The target is a tick transposon protein from Ixodidae, possibly a single domain of it.

Target sequence: MQEFLELQTKRRLQSHETIVEYMYSKNAILNKAPYRLAEEERISLILSGIEDDTWAHPLAAQLCGTVTELIDRAALLDARRRTTLCAENDKKPSSSTASRGQG

Starting minibinder sequence: SSEFSKYEIEVTATEAKAQRFIAFVSRMAKRHGFRVDAELKEPIRDDDGTPQYLLRLKLKLPPDPEENEILLYIIRMFFRAFRLRITIRKQ

The two are predicted to dock like this:
């Protein structure tokens, strides 16, 4: 139990990874909890590891009901920011992740 | 009564956030078999005139201290995700 708390507390969003990579990795750690975690409890723990207010505030405001929804919203927001910030440099990276224009 | 571990949480928040916190903790209580009693104190206004409520949650957690630690941590992190500092006091 204390091992789980330390493990999940140490897993925080790092500068070299995407928000989506973080969320998948954090959720996988939460699956190891000795305690059944509801989706909204998982969302709370995922968001608590995000120190960057440009992510933490808009994601908290989304009022997501599931981790899948949270990841989907984060992926959309990430794609929008990449388009806005680095439009000249963002040459449609080869990836399987959803983008804003992907229908 | 004395076989539960009793805690009190205090936080100041807008009414909308306070209701979300009450709902979250109440659903958590139902899932995990603990009890919560919520009280919204009379609001005060902040600098921009927005009413801020003192939310007091009285929790009756299971007697297992390790389970209590996890439950309290999850609750603390829920408030922290909204940038709210809370005070948790064992009674």
């Amino acid at each position: 139990m204390q091992e789980f708390l330390e493990l999940q507390t140490k897993r925080r969003l790092q500068s070299h990874e995407t928000i989506v990579e973080y969320m998948y990795s954090k959720n996988a750690i939460l699956n190891k909890a000795p305690y059944r975690l509801a989706e909204e409890e998982r969302i709370s723990l995922i968001l608590s590891g995000i120190e960057d207010d440009t992510w933490a505030h808009p994601l908290a405001a989304q009022l997501c009901g599931t981790v899948t929804e949270l990841i989907d919203r984060a992926a959309l927001l990430d794609a929008r920011r990449r388009t806005t910030l680095c439009a000249e440099n963002d040459k449609k990276p080869s990836s399987s992740t959803a983008s804003r224009g992907q229908g | 009564s004395s076989e539960f571990s009793k805690y009190e949480i205090e936080v100041t928040a807008t009414e909308a956030k306070a209701q979300r916190f009450i709902a979250f903790v109440s659903r958590m209580a139902k899932r995990h078999g603990f009890r919560v009693d919520a009280e919204l104190k009379e609001p005060i206004r902040d600098d921009d005139g927005t009413p801020q409520y003192l939310l007091r949650l009285k929790l009756k957690l299971p007697p297992d201290p390790e389970e209590n630690e996890i439950l309290l941590y999850i609750i603390r992190m829920f408030f922290r995700a909204f940038r709210l500092r809370i005070t948790i006091r064992k009674q």

All the structures and effects we discuss come from computation, and none has been measured in an experiment.

## Four edits across two helices

We begin with R27K+E67N+I74A+M77N, and predicted affinity falls sharply against the starting design. At the start, binder Arg27 forms a salt bridge with target Glu40, and binder Glu67 rests against target Tyr35. Farther along the binder's second helix, Ile74 meets target Glu41 and Leu45, while Met77 meets target Leu45 and Ser48.

The variant cannot be placed reliably on the target, so we have no new contacts to inspect. Losing two hydrophobic side chains is a plausible cause, but we cannot separate the four edits. The starting design remains the current lead.

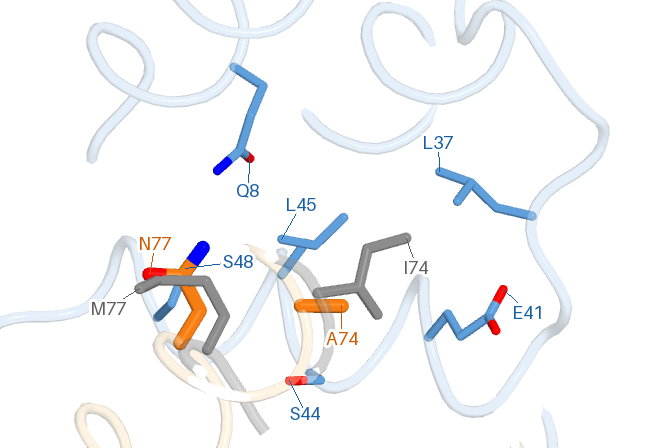
I74A and M77N near target Glu41, Leu45 and Ser48, with old side chains in gray, new ones in orange and target residues in blue. Throughout, dashed lines are the polar contacts of just the one model drawn; the text follows the consensus of the predictions, so the two can differ.

## Histidine at position 73

With Y73H alone, predicted affinity rises. The binder's tyrosine lies against target Leu5, Gln8 and Leu45 and hydrogen-bonds to Gln8 and Thr9. Histidine keeps only the Leu5 contact and the bond to Gln8, so the contacts do not explain the gain. Perhaps a smaller ring sits more comfortably beside this target helix. We carry Y73H forward.

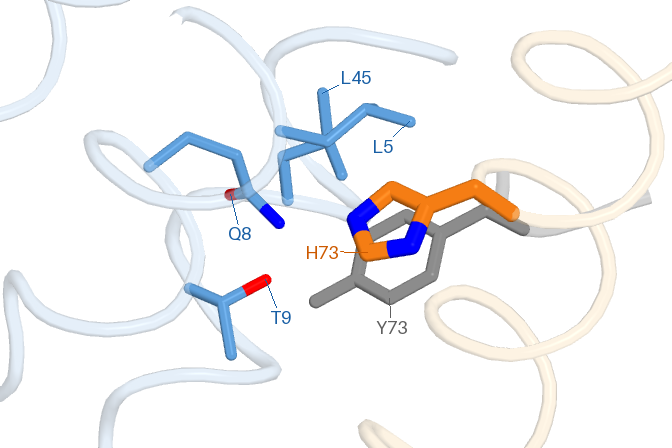
Y73H beside target Leu5, Gln8, Thr9 and Leu45.

## Positions 20, 71, 77 and 81

Next comes R20A+L71T+M77W+A81T, for which predicted affinity falls. The binder's new threonines add contacts: Thr71 hydrogen-bonds to target Tyr35, and Thr81 settles against target Leu47 and Ala60. However, binder Ala20 loses arginine's bond to the backbone of target Ala60, and binder Trp77 keeps target Ser48 but gives up Leu45.

Elsewhere, binder Phe78 leaves target Ser44, and binder Arg83 loses its bonds to the target backbone. The bulky tryptophan may be shifting the helix, though no variant tests it alone. We keep none of these edits.

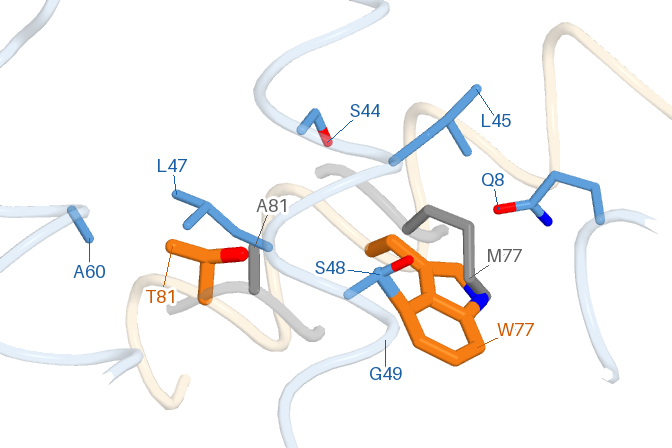
M77W and A81T with target Leu45, Leu47, Ser48 and Ala60.

## Lysine at position 31

R31K makes predicted affinity fall steeply. Binder Arg31 forms salt bridges with both Glu40 and Glu41 of the target. Lysine retains the Glu41 bridge and a contact with target Ala38, and adds a bond to the backbone of target Arg36, but it loses Glu40. Binder Met28 also slips away from target Glu41.

The charge is the same, so shape probably matters: arginine's broad guanidinium group can span two carboxylates more readily than lysine's single amine. Arg31 stays.

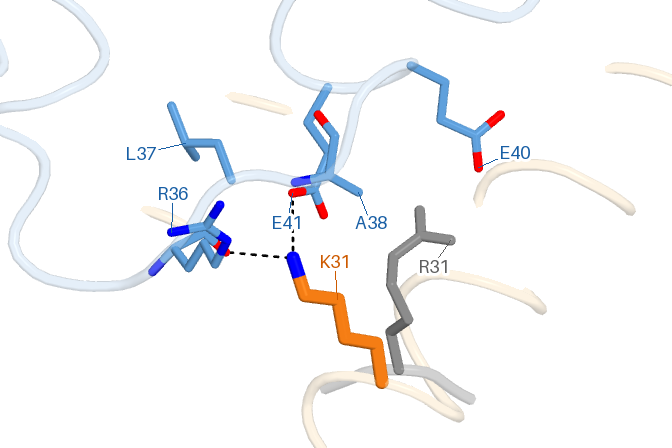
R31K among target Arg36, Ala38, Glu40 and Glu41.

## Glutamate at position 27

One helical turn away we have R27E, and the fall in predicted affinity is again large. The salt bridge from binder Arg27 to target Glu40 disappears, the glutamate finds no lasting partner, and binder Met28 loses target Glu41. Reversing the charge likely replaces attraction with repulsion at this acidic patch, and the current lead keeps its arginine.

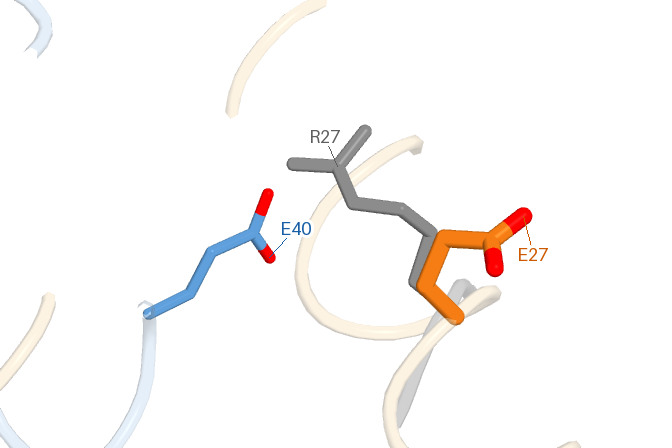
R27E opposite target Glu40.

## Histidine at position 20

R20H leaves predicted affinity about where it was. Binder Arg20 donates a hydrogen bond to the backbone of target Ala60, whereas histidine leans on target Leu63. One contact may compensate for the other, or neither may matter much. Binder Met28 loses target Glu41 here too, which suggests that this loss alone does not explain the previous two results. The current lead is unchanged.

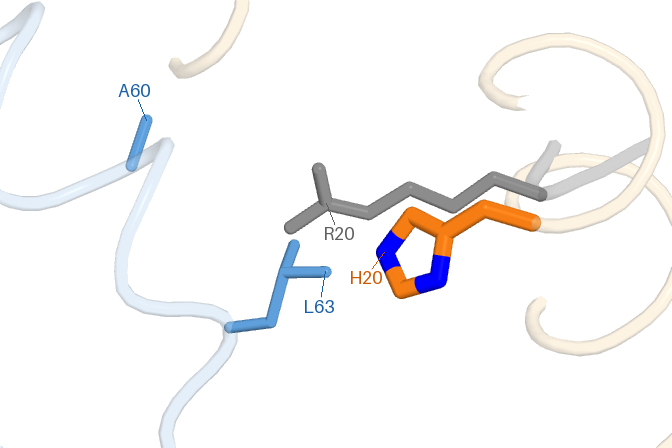
R20H near target Ala60 and Leu63.

## Phenylalanine at position 70

Now take I70F: predicted affinity rises sharply. Binder Ile70 touches target Met1, Pro34 and Tyr35. Phenylalanine keeps those and also reaches target Phe4, Ala33 and Leu37. The likely explanation is that the broad aromatic ring fills a hydrophobic pocket that isoleucine only partly occupies.

The surroundings adjust as well. Target Tyr35 gains a hydrogen bond from binder Asp64 and a contact with binder Glu67 while losing binder His32, and binder Phe24 picks up target Glu41. The current lead now carries I70F+Y73H.

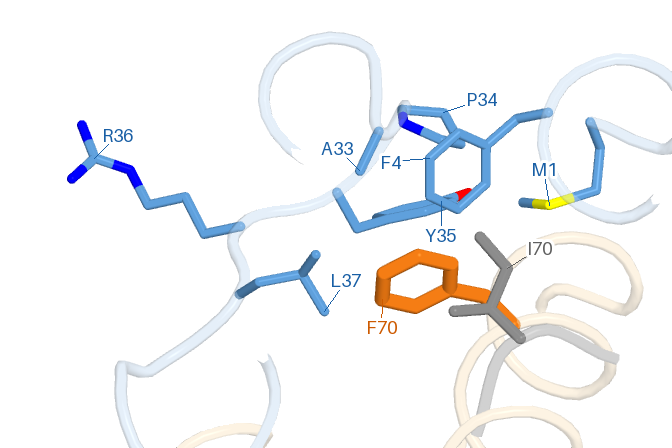
I70F amid target Met1, Phe4, Ala33, Pro34, Tyr35 and Leu37.

## Positions 20, 64, 67 and 83

For R20F+D64W+E67Y+R83N, predicted affinity holds roughly steady. Binder Phe20 trades the bond to target Ala60 for contact with target Leu63. Binder Trp64 loses the hydrogen bond to target Tyr35, although binder Tyr67 stays against that residue. At binder position 83, a salt bridge to target Asp53 and a bond to the backbone of target Glu51 give way to a hydrogen bond with Asp53. Adding aromatic rings brings no net benefit in this combination, and we set it aside.

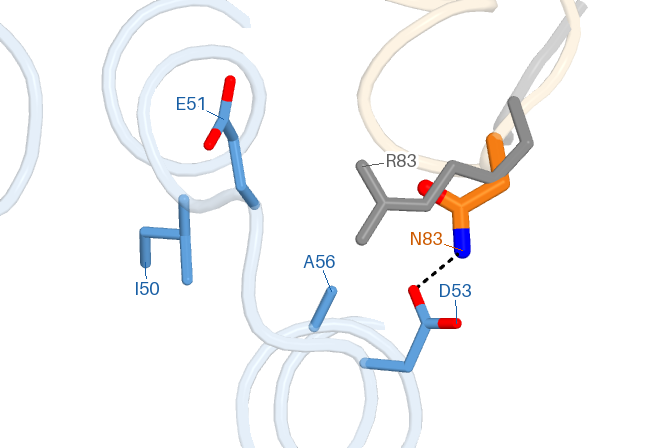
R83N beside target Ile50, Glu51 and Asp53.

## Methionine at position 70

With F70M, predicted affinity falls. The binder's methionine still reaches target Met1 and Tyr35, but no longer Phe4, Ala33, Pro34 or Leu37. Binder Ile74 also loses target Leu37, and binder Phe24 loses target Glu41. Since both isoleucine and methionine trail phenylalanine, the pocket seems to reward the ring's size and shape beyond simple hydrophobicity. We retain Phe70.

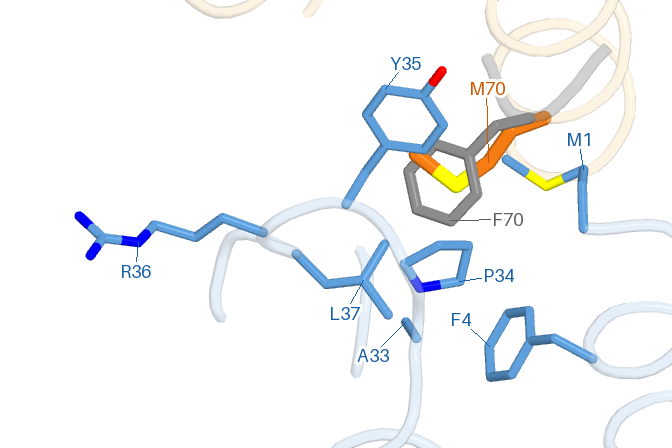
F70M with target Met1, Phe4, Pro34, Tyr35 and Leu37.

## Leucine at position 81

A81L produces no real change in predicted affinity. Binder Ala81 already touches target Leu47, and the larger leucine finds no additional partner. Nearby, binder Arg83 loses its bond to the backbone of target Glu51. There appears to be room here, but little reward for filling it, so alanine stays.

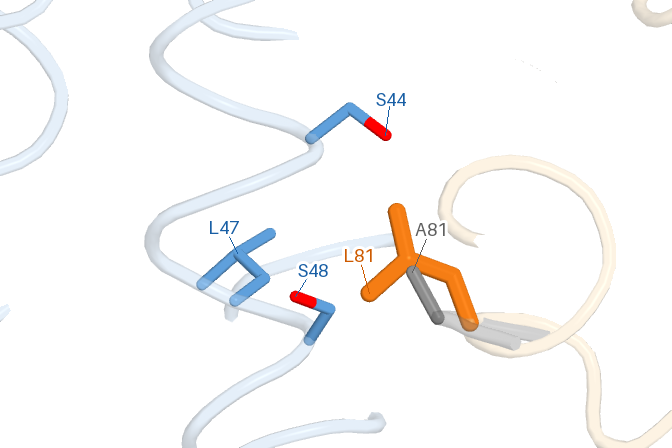
A81L near target Ser44, Leu47 and Ser48.

## Glutamate at position 64

After D64E, predicted affinity is much the same. Asp64, in a binder loop, hydrogen-bonds to target Tyr35, while the longer glutamate makes no persistent contact. That bond is probably worth little, as often happens when water can satisfy the same groups. The edit is not kept.

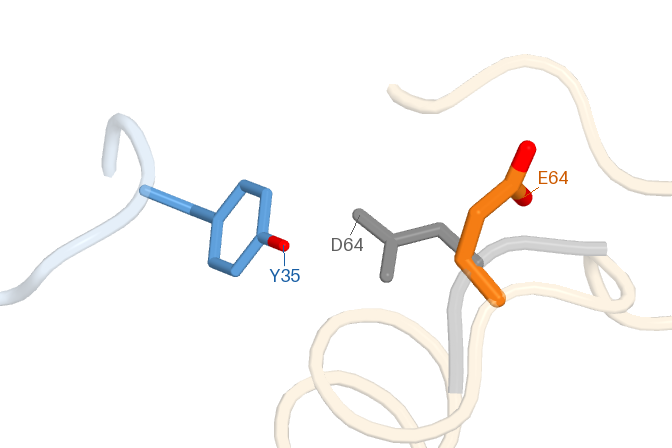
D64E and target Tyr35.

## Alanine at position 66

E66A also leaves predicted affinity essentially level. Glu66, near the start of the binder's second helix, lies against target Met1, whereas alanine only grazes Met1 and Tyr35. Trimming most of a side chain without consequence suggests that it contributes little. We continue with the same current lead.

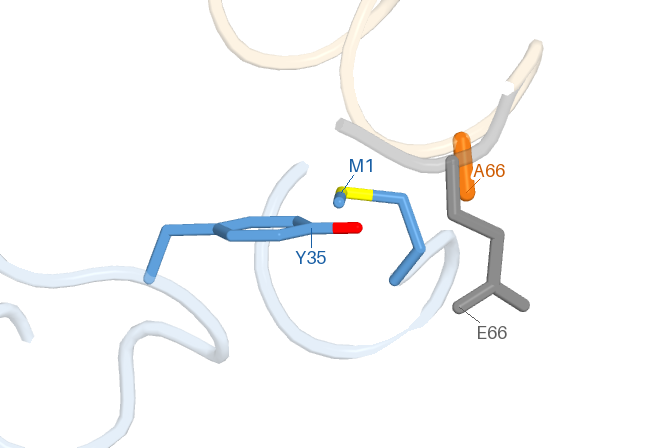
E66A beside target Met1 and Tyr35.

## Positions 24, 28, 66 and 67

When F24L+M28I+E66R+E67K come together, predicted affinity falls. Binder Phe24 covers target Glu40 and Glu41, but leucine reaches only Glu40. The other edited binder residues keep their partners: Ile28 brushes target Glu41, Arg66 meets target Met1, and Lys67 meets target Tyr35. Binder Asp64 loses its bond to that tyrosine, and binder Ile74 gains target Leu45.

The missing ring at position 24 could be responsible, as could the two charge reversals. All four edits are dropped.

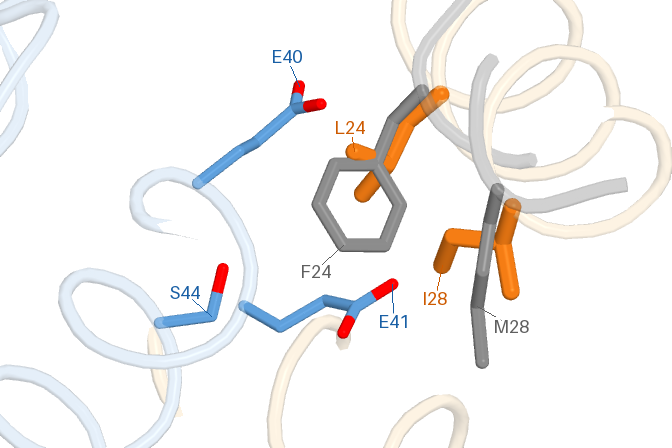
F24L and M28I facing target Glu40, Glu41 and Ser44.

## Positions 35, 69, 73 and 83

The variant R35Q+E69M+H73T+R83K roughly matches the current lead in predicted affinity. Binder position 35, on a strand, has no stable target contact before or after. Binder Met69 and Thr73 both keep target Leu5, though threonine lacks histidine's bond to target Gln8. Binder Lys83 preserves the salt bridge to target Asp53 and bonds to the target backbone at Ile50 as well as Glu51. Meanwhile, binder Phe70 loses target Ala33 and Pro34. Small gains and losses may cancel, and nothing is carried forward.

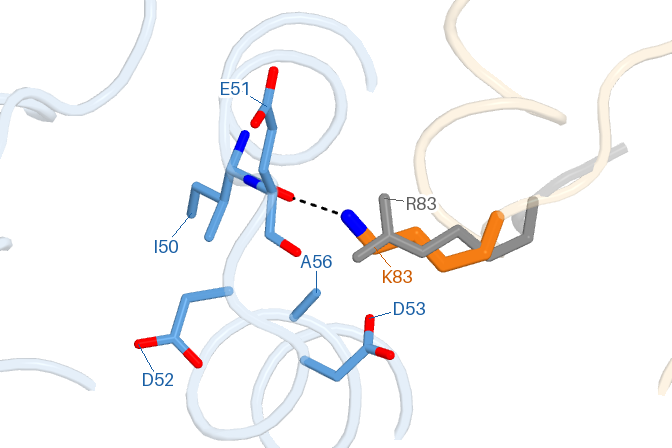
R83K near target Ile50, Glu51 and Asp53.

## Methionine at position 66

With E66M, predicted affinity hardly moves. The binder's methionine rests on target Met1, just as glutamate does. Taken with the alanine result, this suggests that neither the negative charge nor extra hydrophobic surface counts for much here. Glu66 remains.

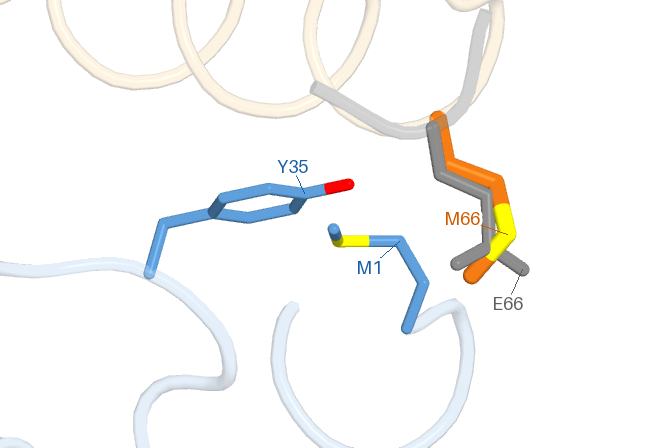
E66M alongside target Met1 and Tyr35.

## Positions 8, 66, 78 and 83

E8I+E66K+F78H+R83G gives no appreciable shift in predicted affinity. Binder position 8 has no lasting target contact in either form, and binder Lys66 only skims target Met1 and Tyr35. Binder His78 keeps phenylalanine's contact with target Ser44 and adds a hydrogen bond, while binder Phe82 gains target Ala60.

Glycine, however, removes everything binder Arg83 does with target Glu51 and Asp53. Either that salt bridge is dispensable or the other changes make up for it. The current lead stands.

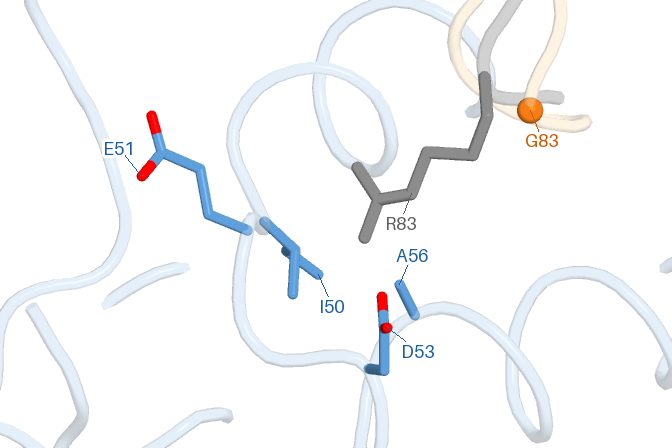
R83G with target Ile50, Glu51, Asp53 and Ala56.

## Positions 20, 24, 67 and 74

We turn to R20S+F24Y+E67K+I74N, where predicted affinity falls. Binder Tyr24 keeps target Glu40 and exchanges contact with Glu41 for a hydrogen bond to target Ser44. Binder Ser20 loses the bond to target Ala60, and binder Lys67 touches target Tyr35 without the former backbone bond. Where binder Ile74 presses against target Leu37 and Glu41, asparagine only brushes Leu37 and Leu45. Binder His32 and Asp64 lose contacts too.

A polar residue at the hydrophobic position 74 is a reasonable suspect, but it is never tested alone. We discard this variant.

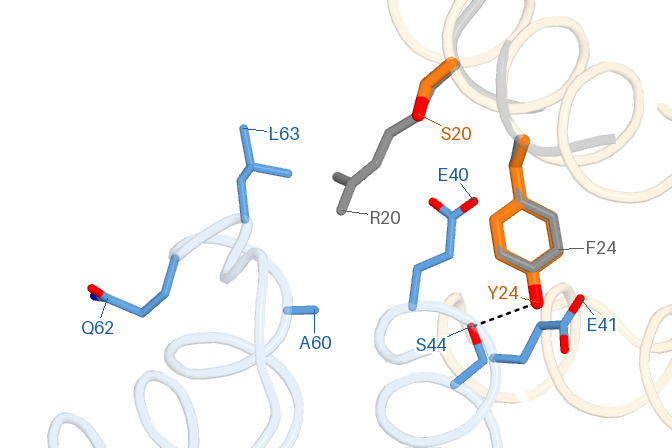
F24Y and R20S near target Glu40, Ser44, Ala60 and Leu63.

## Positions 24, 32, 65 and 67

With F24Y+H32R+P65R+E67L, predicted affinity rises. Binder His32 touches and hydrogen-bonds to target Glu41; arginine instead forms a salt bridge there and bonds to the backbone of target Arg36. Binder Tyr24 again trades target Glu41 for a bond to Ser44. Binder Leu67 lies on target Tyr35, although the hydrogen bonds to it from binder positions 64 and 67 are gone. Binder position 65 stays out of regular contact.

Another arginine at the acidic patch is an attractive explanation, but the credit belongs to the group, and all four edits join the current lead.

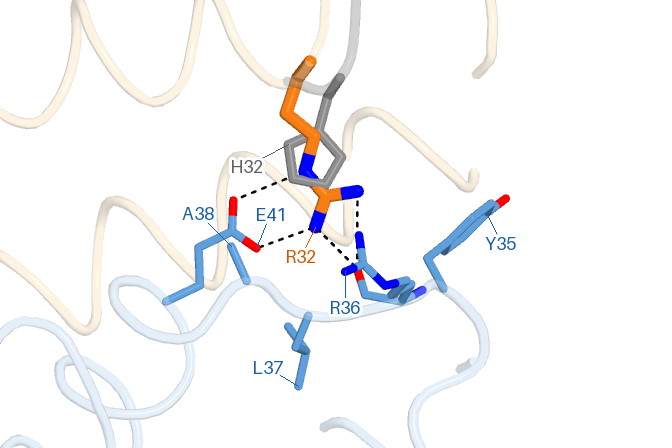
H32R among target Tyr35, Arg36, Ala38 and Glu41.

## Histidine at position 78

F78H on its own leaves predicted affinity practically unchanged. In the current lead, binder Phe78 makes only glancing contact with target Ser44, while histidine sits against it and forms a hydrogen bond. Binder Met28 gains target Glu41 and binder Leu67 gains a backbone bond with target Tyr35, but binder Arg20 loses its bonds to the backbone of target Ala60 and Gln62. These changes may offset one another, and Phe78 stays.

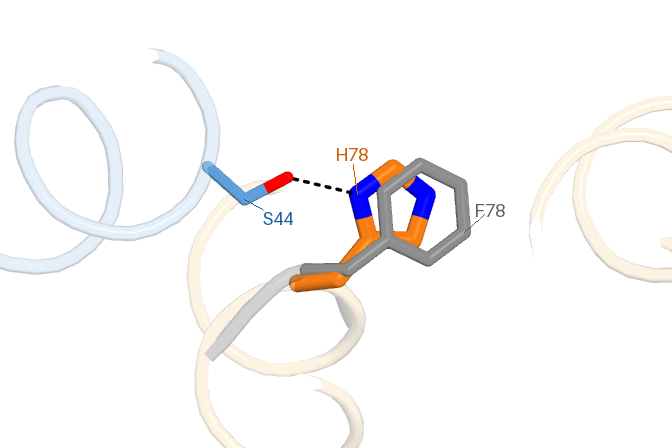
F78H next to target Ser44.

## What the predictions favor

The best design overall carries F24Y+H32R+P65R+E67L+I70F+Y73H, and its predicted affinity is far above that of the starting design.

Final sequence: SSEFSKYEIEVTATEAKAQRFIAYVSRMAKRRGFRVDAELKEPIRDDDGTPQYLLRLKLKLPPDRELNEFLLHIIRMFFRAFRLRITIRKQ

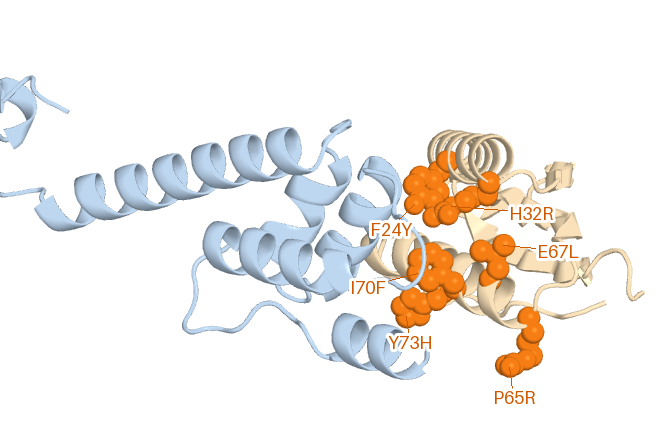
The whole final complex, with the target in pale blue, the binder in pale orange and side chains that differ from the start as orange spheres.

Two regions appear to carry this interface. One is the target's hydrophobic pocket around Phe4, Pro34, Tyr35 and Leu37, where the predictions favor phenylalanine at binder position 70. The other is the target's acidic pair, Glu40 and Glu41, where they favor arginines at binder positions 27 and 31. Binder Arg32 and Tyr24 suit this region too, though their support comes from a combined variant.

Along the binder's second helix, histidine is preferred to tyrosine at 73. Ile74 and Met77 seem worth keeping, since predicted affinity falls in every variant that replaces either, always alongside other edits. Binder positions 20, 64, 66, 78 and 81 tolerate the single edits tried, and 83 tolerates several in combination, so a hydrogen bond there is no promise of a gain.

Above all, the predictions favor keeping the pocket filled and both target glutamates paired, which means avoiding isoleucine or methionine at binder position 70, a negative charge at 27, and even the seemingly conservative lysine at 31.